Biochemist: Which surface does this minibinder cover? The target is the Planctomycetaceae protein required for attachment to host cells.

Target sequence: MTDKVSIPDGAYILVADGTGGRLFSASAADDRLALTAVDVLEPDYEKHEGPSGSRPPEQTYDQTQEATFAKHAAEALNSMAYAGKFSDLVVIADPQTMGQMREVFNKAVTDRITCELPKTLVNLSKQELEQHLSNG

Starting binder, 65 residues: HSISEEEKEILRRMLEITRRDIERLKALLKEVKEKGGSEDVIEEIIYALYQLFSLATRIRRALAQ

Folding the sequences together gives this model.
Amino acid sequence: MTDKVSIPDGAYILVADGTGGRLFSASAADDRLALTAVDVLEPDYEKHEGPSGSRPPEQTYDQTQEATFAKHAAEALNSMAYAGKFSDLVVIADPQTMGQMREVFNKAVTDRITCELPKTLVNLSKQELEQHLSNG
Amino acid sequence: HSISEEEKEILRRMLEITRRDIERLKALLKEVKEKGGSEDVIEEIIYALYQLFSLATRIRRALAQ
């Protein structure tokens, strides 16, 4: 048996990278993990053009867009935690995106994180995610 | 690496198509949720939307180089 992810019944699971994320709720009864898609999180590109449209074409703009997604996603999770939407959260994201979200998460979210997987799993289907997270 | 101005114009057109598809799928997702559509259909639309968000971002990155 290698590493396994313990996913409590009713946990929320975020699968994200710097371009977006999918949010699931988990049913983890009888060693069976079933995910239900709850929402999709989008980058907000429209808010970052200057008044003249003087968007820098360089890496600075691209890095700003990724940080904006991580901030947006983390703020959404902060709000959900405050509203009592979940008691347990699993965060699955590449290390850069995870670090960026961590800087924005408040205590309500960080107290509820049961697992952080620094992996890029955004291209897996729901069924592939169920299999991957059950492996162990 | 670098792409020509001609190639950038093609990518801009592709980005416009992608943006329109995102808006259409968002509207469809809202409609399906309001009608109580199946979890499987909702999941497929959400997965498609994520893929389109990712595609749009990659196009923007390519255009910024």

Structural biologist: Its second helix lies across the target's strands, around Arg22, Ala37 and Val40, and reaches nearby loops and a helix bearing Asp62 and Glu66. All structures and effects on binding here are computed by a model, not measured. Each mutant is compared with the parent sequence, the best design so far.

Biochemist: What does Ala64 to Gln do, at the end of the binder's second helix?

Structural biologist: Predicted affinity is essentially unchanged, so the parent sequence stays. Alanine only grazes target Glu58, and glutamine just brushes target Tyr61, so the longer side chain seems to add little.

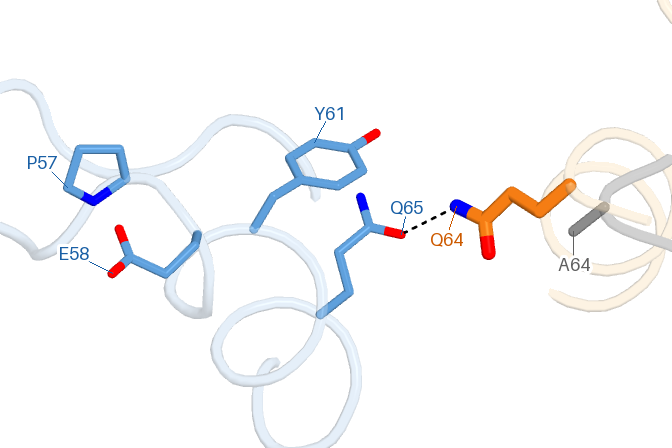
Ala64 to Gln near target Glu58 and Tyr61, with the old side chain gray, the new one orange and target residues blue. Dashes in these pictures mark polar contacts in a single prediction; some don't hold up in repeat predictions, and the text doesn't count them.

Biochemist: And Ile46 to Leu with Ser54 to Lys, in the same helix?

Structural biologist: Computed binding goes up, and both are carried forward. Leucine keeps isoleucine's packing against target Ala37, Asp39 and Val40, trading Arg22 for Val38. Ser54 skims target Thr19, while the lysine has no stable partner here. The binder also shifts, losing hydrogen bonds to target Asp17 and Asn123, so neither substitution can take sole credit.

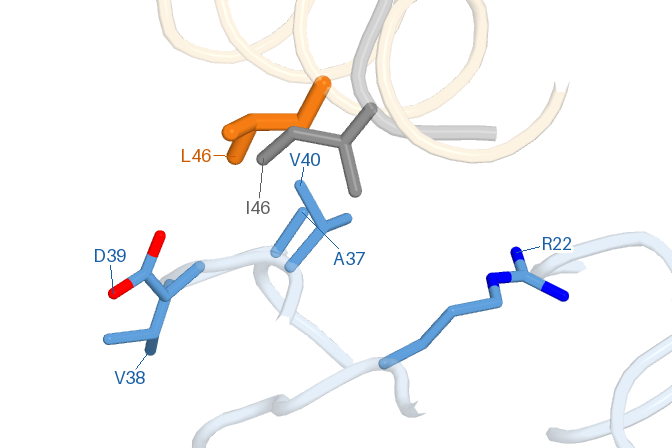
Ile46 to Leu among target Arg22, Ala37, Val38, Asp39 and Val40.

Biochemist: What about Glu39 to Asp and Glu43 to Ile, early in that helix?

Structural biologist: The calculation strongly disfavors this mutant. In the parent sequence, Glu39 rests on target Thr36, while Glu43 lies against Ala37 and forms a salt bridge with target Lys126. Isoleucine cannot pair with that charge, a plausible cost, but the mutant's placement is too uncertain to assign new contacts.

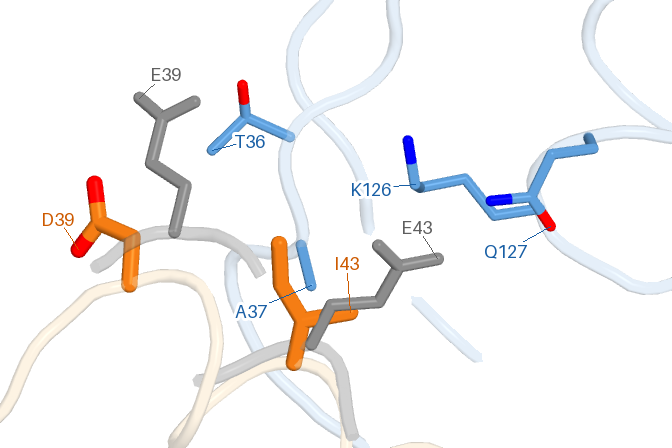
Glu43 to Ile and Glu39 to Asp beside target Thr36, Ala37 and Lys126.

Biochemist: Suppose two charges are reversed, Glu43 to Lys and Arg61 to Glu.

Structural biologist: Predicted affinity decreases sharply, and no reliable binding arrangement emerges. At opposite ends of the helix, Glu43 normally pairs with target Lys126, and Arg61 with target Asp62 and Glu66. Both reversals would bring like charges together, so repulsion is a likely cause.

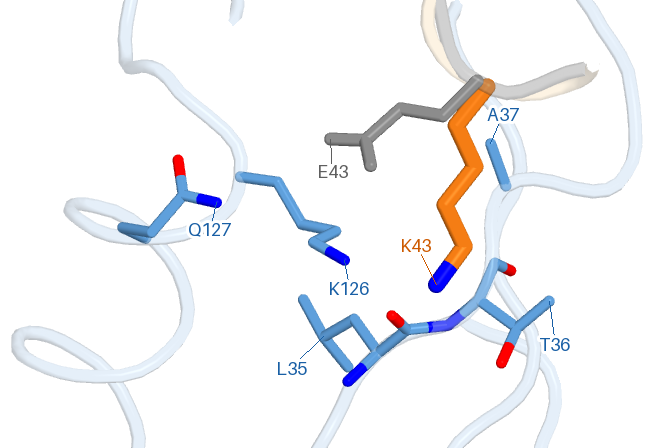
Glu43 to Lys, laid onto the parent sequence's pose, near target Ala37 and Lys126.

Biochemist: How does Leu49 to Ile fare, midway along the helix?

Structural biologist: It is expected to reduce affinity, so leucine stays. Isoleucine actually packs against target Val40, which leucine hardly reaches. The contacts don't explain the loss.

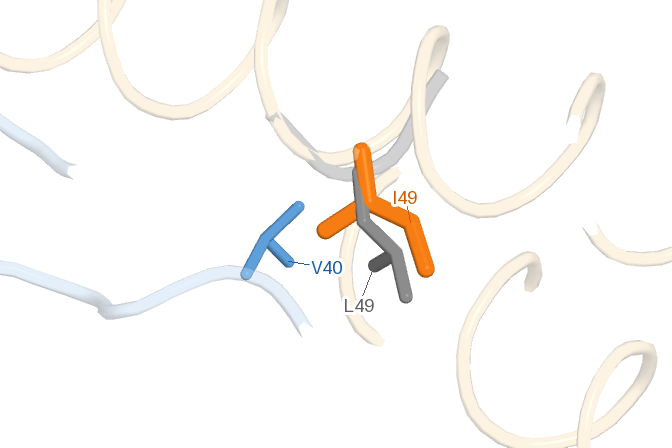
Leu49 to Ile next to target Val40.

Biochemist: What happens with Arg19 to Tyr, in the first helix, plus Leu46 to Gly?

Structural biologist: Computed binding goes down steeply, and the model cannot place the binder with confidence. Tyrosine lacks the charge for Arg19's salt bridge to target Glu46. Glycine removes the side chain covering target Ala37 through Val40 and may loosen the helix. Either could be responsible.

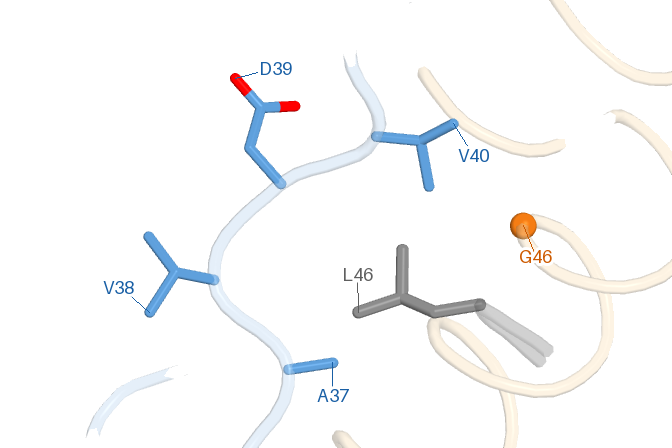
Leu46 to Gly over target Ala37 through Val40.

Biochemist: And Glu39 to Ala with Leu46 to Val?

Structural biologist: By the model, this mutant is much less likely to bind. Alanine keeps only a trace of the contact with target Thr36. Valine still meets target Ala37 and Asp39 but misses Val38 and Val40. The shorter side chains probably cover the strand less well, and contacts gained elsewhere don't compensate.

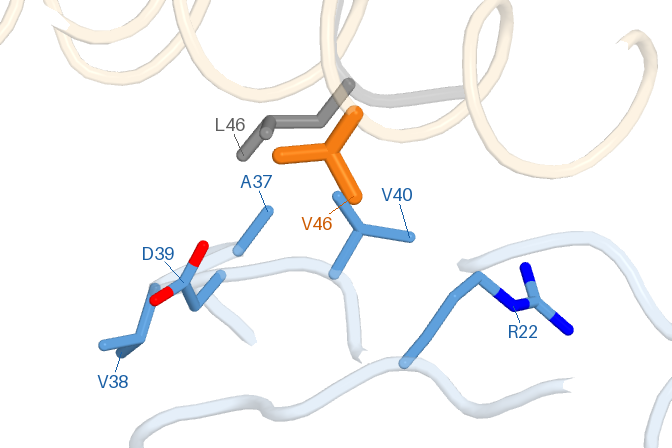
Leu46 to Val with target Arg22 and Ala37 through Val40.

Biochemist: What does removing a hydroxyl do, with Tyr50 to Phe?

Structural biologist: Predicted affinity increases, and Phe50 joins the parent sequence. Both rings sit mid-interface against target Gly20, Arg22, Val40 and Val122. The tyrosine makes hydrogen bonds to the target in the starting design but none after the binder shifts, so phenylalanine may avoid burying an unpaired polar group. Elsewhere, binder Thr57 gains a hydrogen bond to target Tyr45, while binder Arg60 loses a salt bridge to target Glu46.

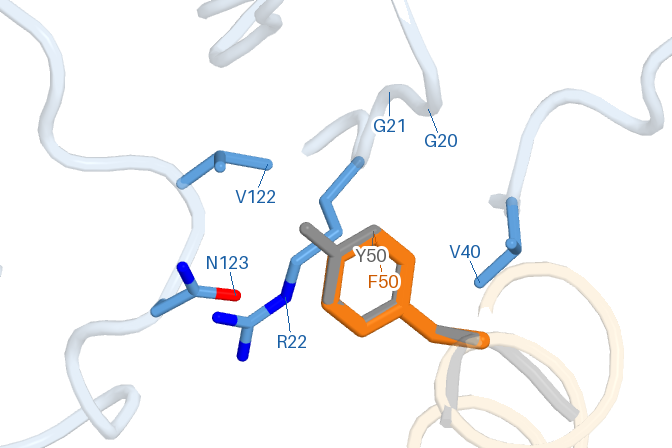
Tyr50 to Phe among target Gly20, Arg22, Val40 and Val122.

Biochemist: How about Leu46 to Glu together with Phe50 to Ile?

Structural biologist: That pair is expected to reduce affinity greatly. Glutamate keeps target Val40 but loses Ala37 and Asp39, whose negative charge may repel it. Isoleucine retains target Arg22 and Val40 and adds Gly21, but gives up Gly20 and Val122. Both plausibly weaken the central packing.

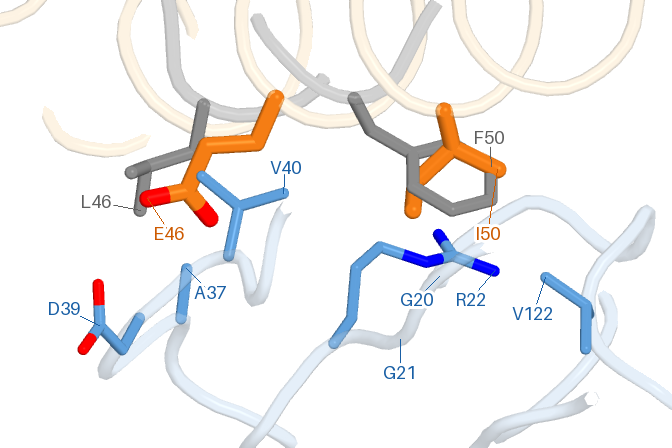
Phe50 to Ile and Leu46 to Glu near target Gly20, Arg22, Asp39, Val40 and Val122.

Biochemist: A turn farther along, what does Phe53 to Ser do?

Structural biologist: Computed binding goes down. The ring spans target Val40, Leu41, Glu42 and Pro43, where a strand runs into a loop, whereas serine only skims Glu42 and Pro43. Since this is a single substitution, it suggests that the ring's broad coverage matters.

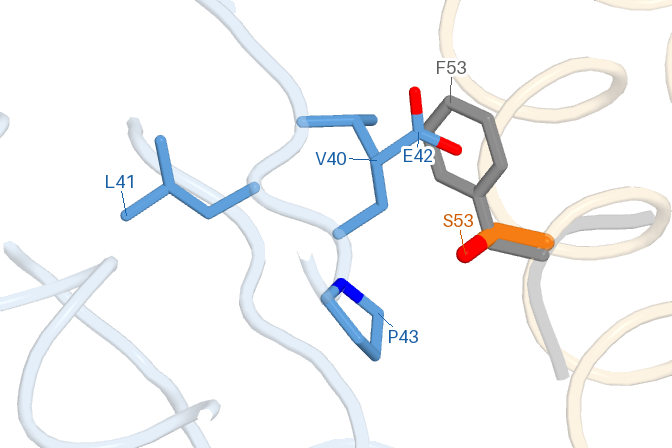
Phe53 to Ser beside target Val40 through Pro43.

Biochemist: And Phe53 to His with Arg61 to Thr?

Structural biologist: The mutant is disfavored by the calculation. Histidine keeps target Glu42 and Pro43 and hydrogen-bonds to Tyr45, but leaves Val40 and Leu41. Threonine makes no lasting contact, where Arg61 has salt bridges to target Asp62 and Glu66 and a hydrogen bond to Gln65. The two costs can't be separated.

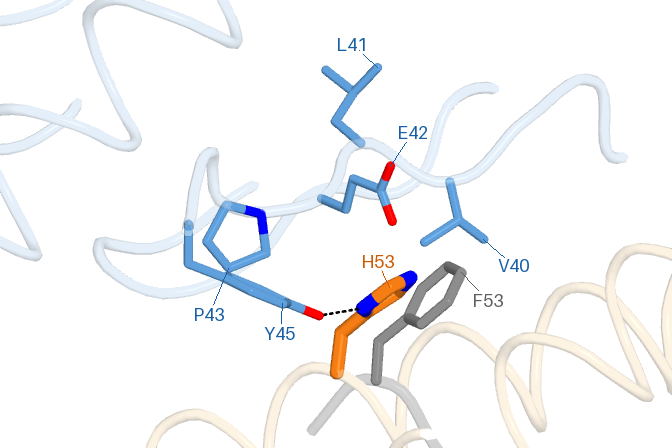
Phe53 to His with target Val40 through Pro43 and Tyr45.

Biochemist: What comes of Lys26 to Arg, in the first helix, with Arg61 to His?

Structural biologist: There is a large decrease in predicted affinity. Arg26 preserves lysine's salt bridge to target Glu42. Histidine, shorter than arginine and mostly neutral, scarcely reaches target Asp62 and loses the bridges to that acidic patch. That makes position 61 the likelier cause, though it isn't isolated.

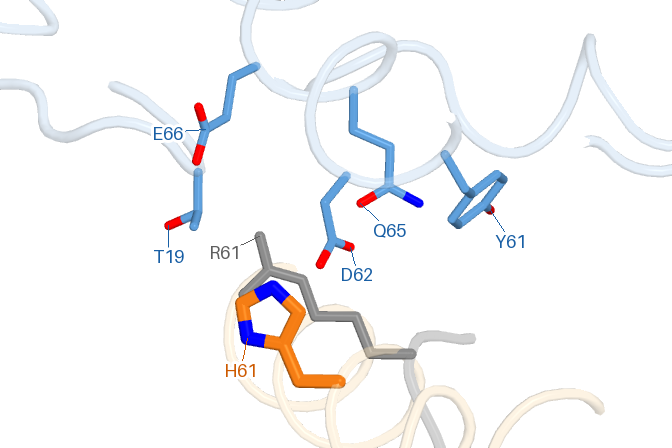
Arg61 to His near target Tyr61, Asp62, Gln65 and Glu66.

Biochemist: Back in the second helix, what about Glu43 to Gln and Tyr47 to Glu?

Structural biologist: The model makes this mutant less likely to bind. Glutamine exchanges the salt bridge with target Lys126 for a hydrogen bond to the Ala37 backbone. Glu47 forms a salt bridge with target Arg22 in place of tyrosine's packing, while binder Lys54 loses one it has in the parent sequence, to target Asp17. The new polar contacts apparently don't repay the losses.

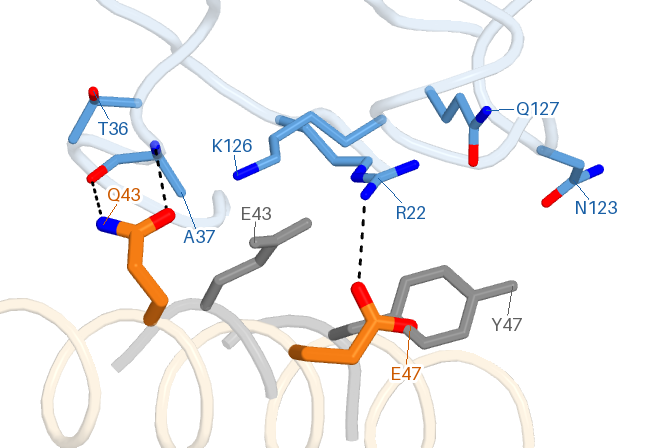
Glu43 to Gln and Tyr47 to Glu around target Arg22, Ala37 and Lys126.

Biochemist: And Phe53 to Pro with Ala64 to Val?

Structural biologist: Computed binding goes down a long way. Of the ring's contacts with target Val40 through Pro43, proline keeps only a faint touch on Glu42 and Pro43. Valine loses the contact that Ala64 now has with target Tyr61. Proline may also distort the helix, which could explain a larger drop than with serine.

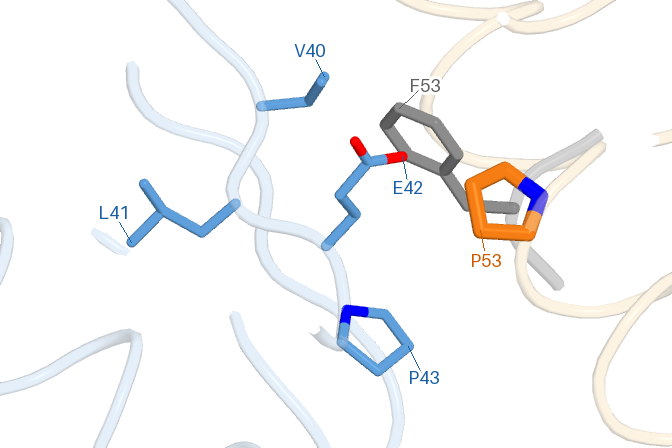
Phe53 to Pro opposite target Val40 through Pro43.

Biochemist: What do Ser4 to Thr, in the N-terminal loop, and Lys33 to Arg, in the first helix, do?

Structural biologist: Together they are expected to enhance affinity, and both enter the parent sequence. Neither residue at position 4 holds onto the target. Lys33 only brushes target Val38, whereas arginine hydrogen-bonds to its backbone. That extra hold on the strand may explain the gain, although neither substitution appears alone.

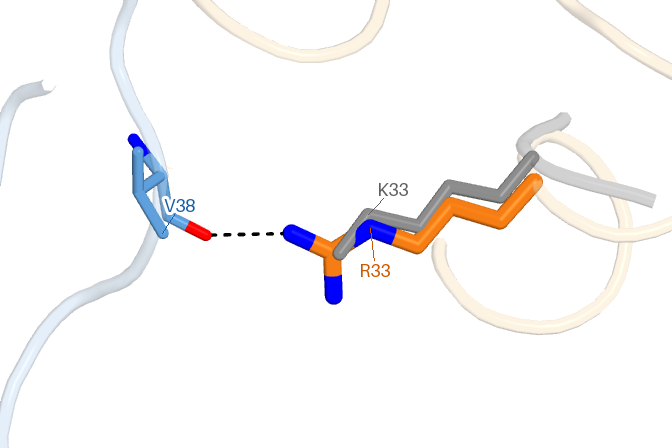
Lys33 to Arg beside target Val38.

Biochemist: How does Arg24 to Ile with Glu39 to Asp compare?

Structural biologist: Computed binding stays about level, and neither is kept. Position 24, in the first helix, has no consistent target contact either way, and aspartate rests on target Thr36 as glutamate does. This tolerance hints that Glu43 to Ile is the costly half of the earlier mutant containing Asp39.

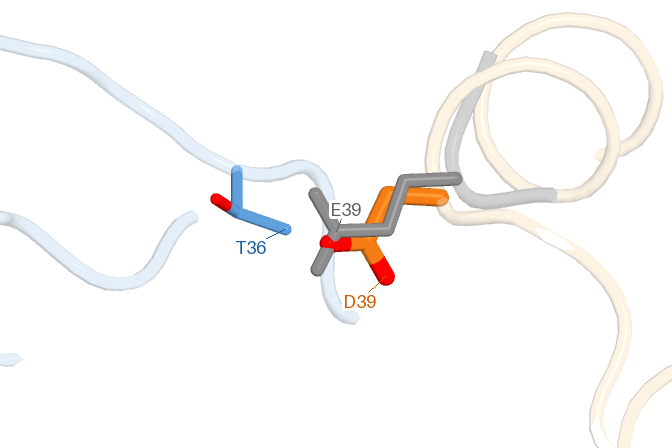
Glu39 to Asp next to target Thr36.

Biochemist: What about Leu46 to Arg alone?

Structural biologist: It is heavily disfavored by the calculation, with no dependable bound structure. Leucine lies against target Ala37, Val38 and Asp39 in the parent sequence. A long, charged side chain probably fits that space poorly, even with an aspartate nearby.

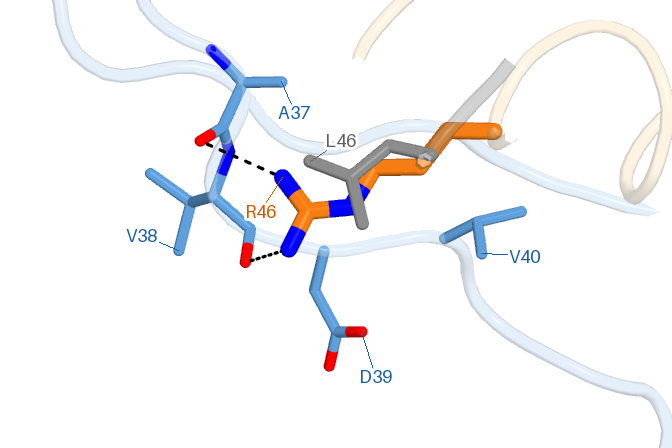
Leu46 to Arg at target Ala37 through Val40.

Biochemist: And Ala48 to Arg with Phe53 to Ser, both in the second helix?

Structural biologist: Predicted affinity decreases. Neither residue at position 48 engages the target steadily. Serine hydrogen-bonds to target Glu42 but loses the ring's packing along Val40 through Pro43, in line with the decrease for serine alone.

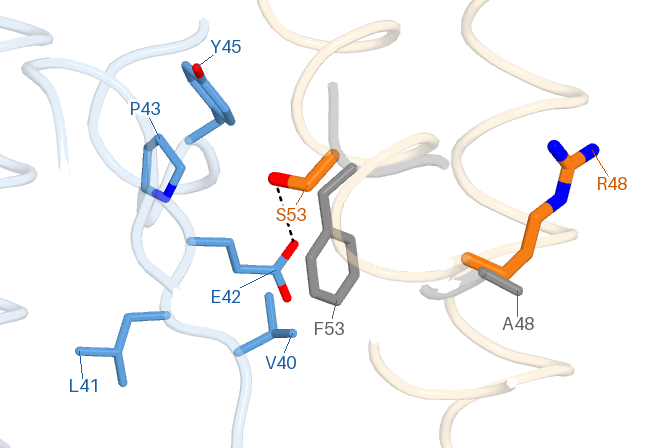
Phe53 to Ser and Ala48 to Arg with target Val40 through Pro43 and Tyr45.

Biochemist: Which design comes out best overall?

Structural biologist: The one carrying Ser4 to Thr, Lys33 to Arg, Ile46 to Leu, Tyr50 to Phe and Ser54 to Lys. Its predicted binding is far better than the starting design's, and its interface is modelled with confidence.

Final sequence: HSITEEEKEILRRMLEITRRDIERLKALLKEVREKGGSEDVIEEILYALFQLFKLATRIRRALAQ

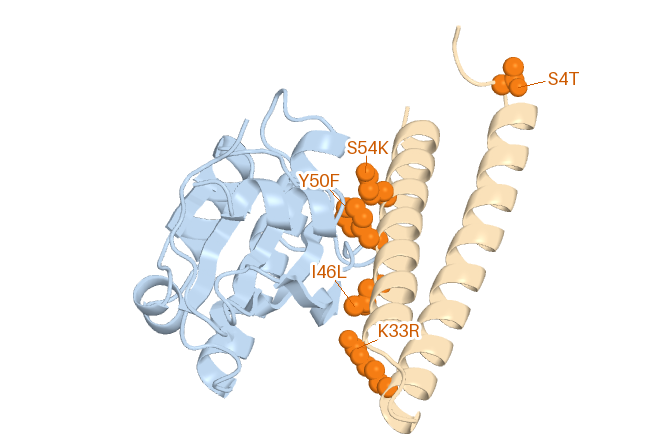
The final complex, with the target pale blue, the binder pale orange and side chains that differ from the start as orange spheres.

Biochemist: So what does this target want from a binder?

Structural biologist: The predictions favor a nonpolar center on the binder's second helix: leucine at 46 against the strand around target Ala37, phenylalanine at 50 by target Gly20 and Val122, and phenylalanine at 53 across target Val40 through Pro43. They favor complementary charges on either side, with binder Glu43 facing Lys126 and binder Arg61 facing Asp62 and Glu66, although that evidence comes from paired substitutions. In the best design, the first helix adds salt bridges from Arg19 and Lys26 and a hydrogen bond from Arg33 to the target's backbone.

They argue against small or charged residues at 46, isoleucine at 49, serine or proline at 53, and removing or reversing the flanking charges. In these mutants, a new polar contact generally does not make up for lost packing in the center.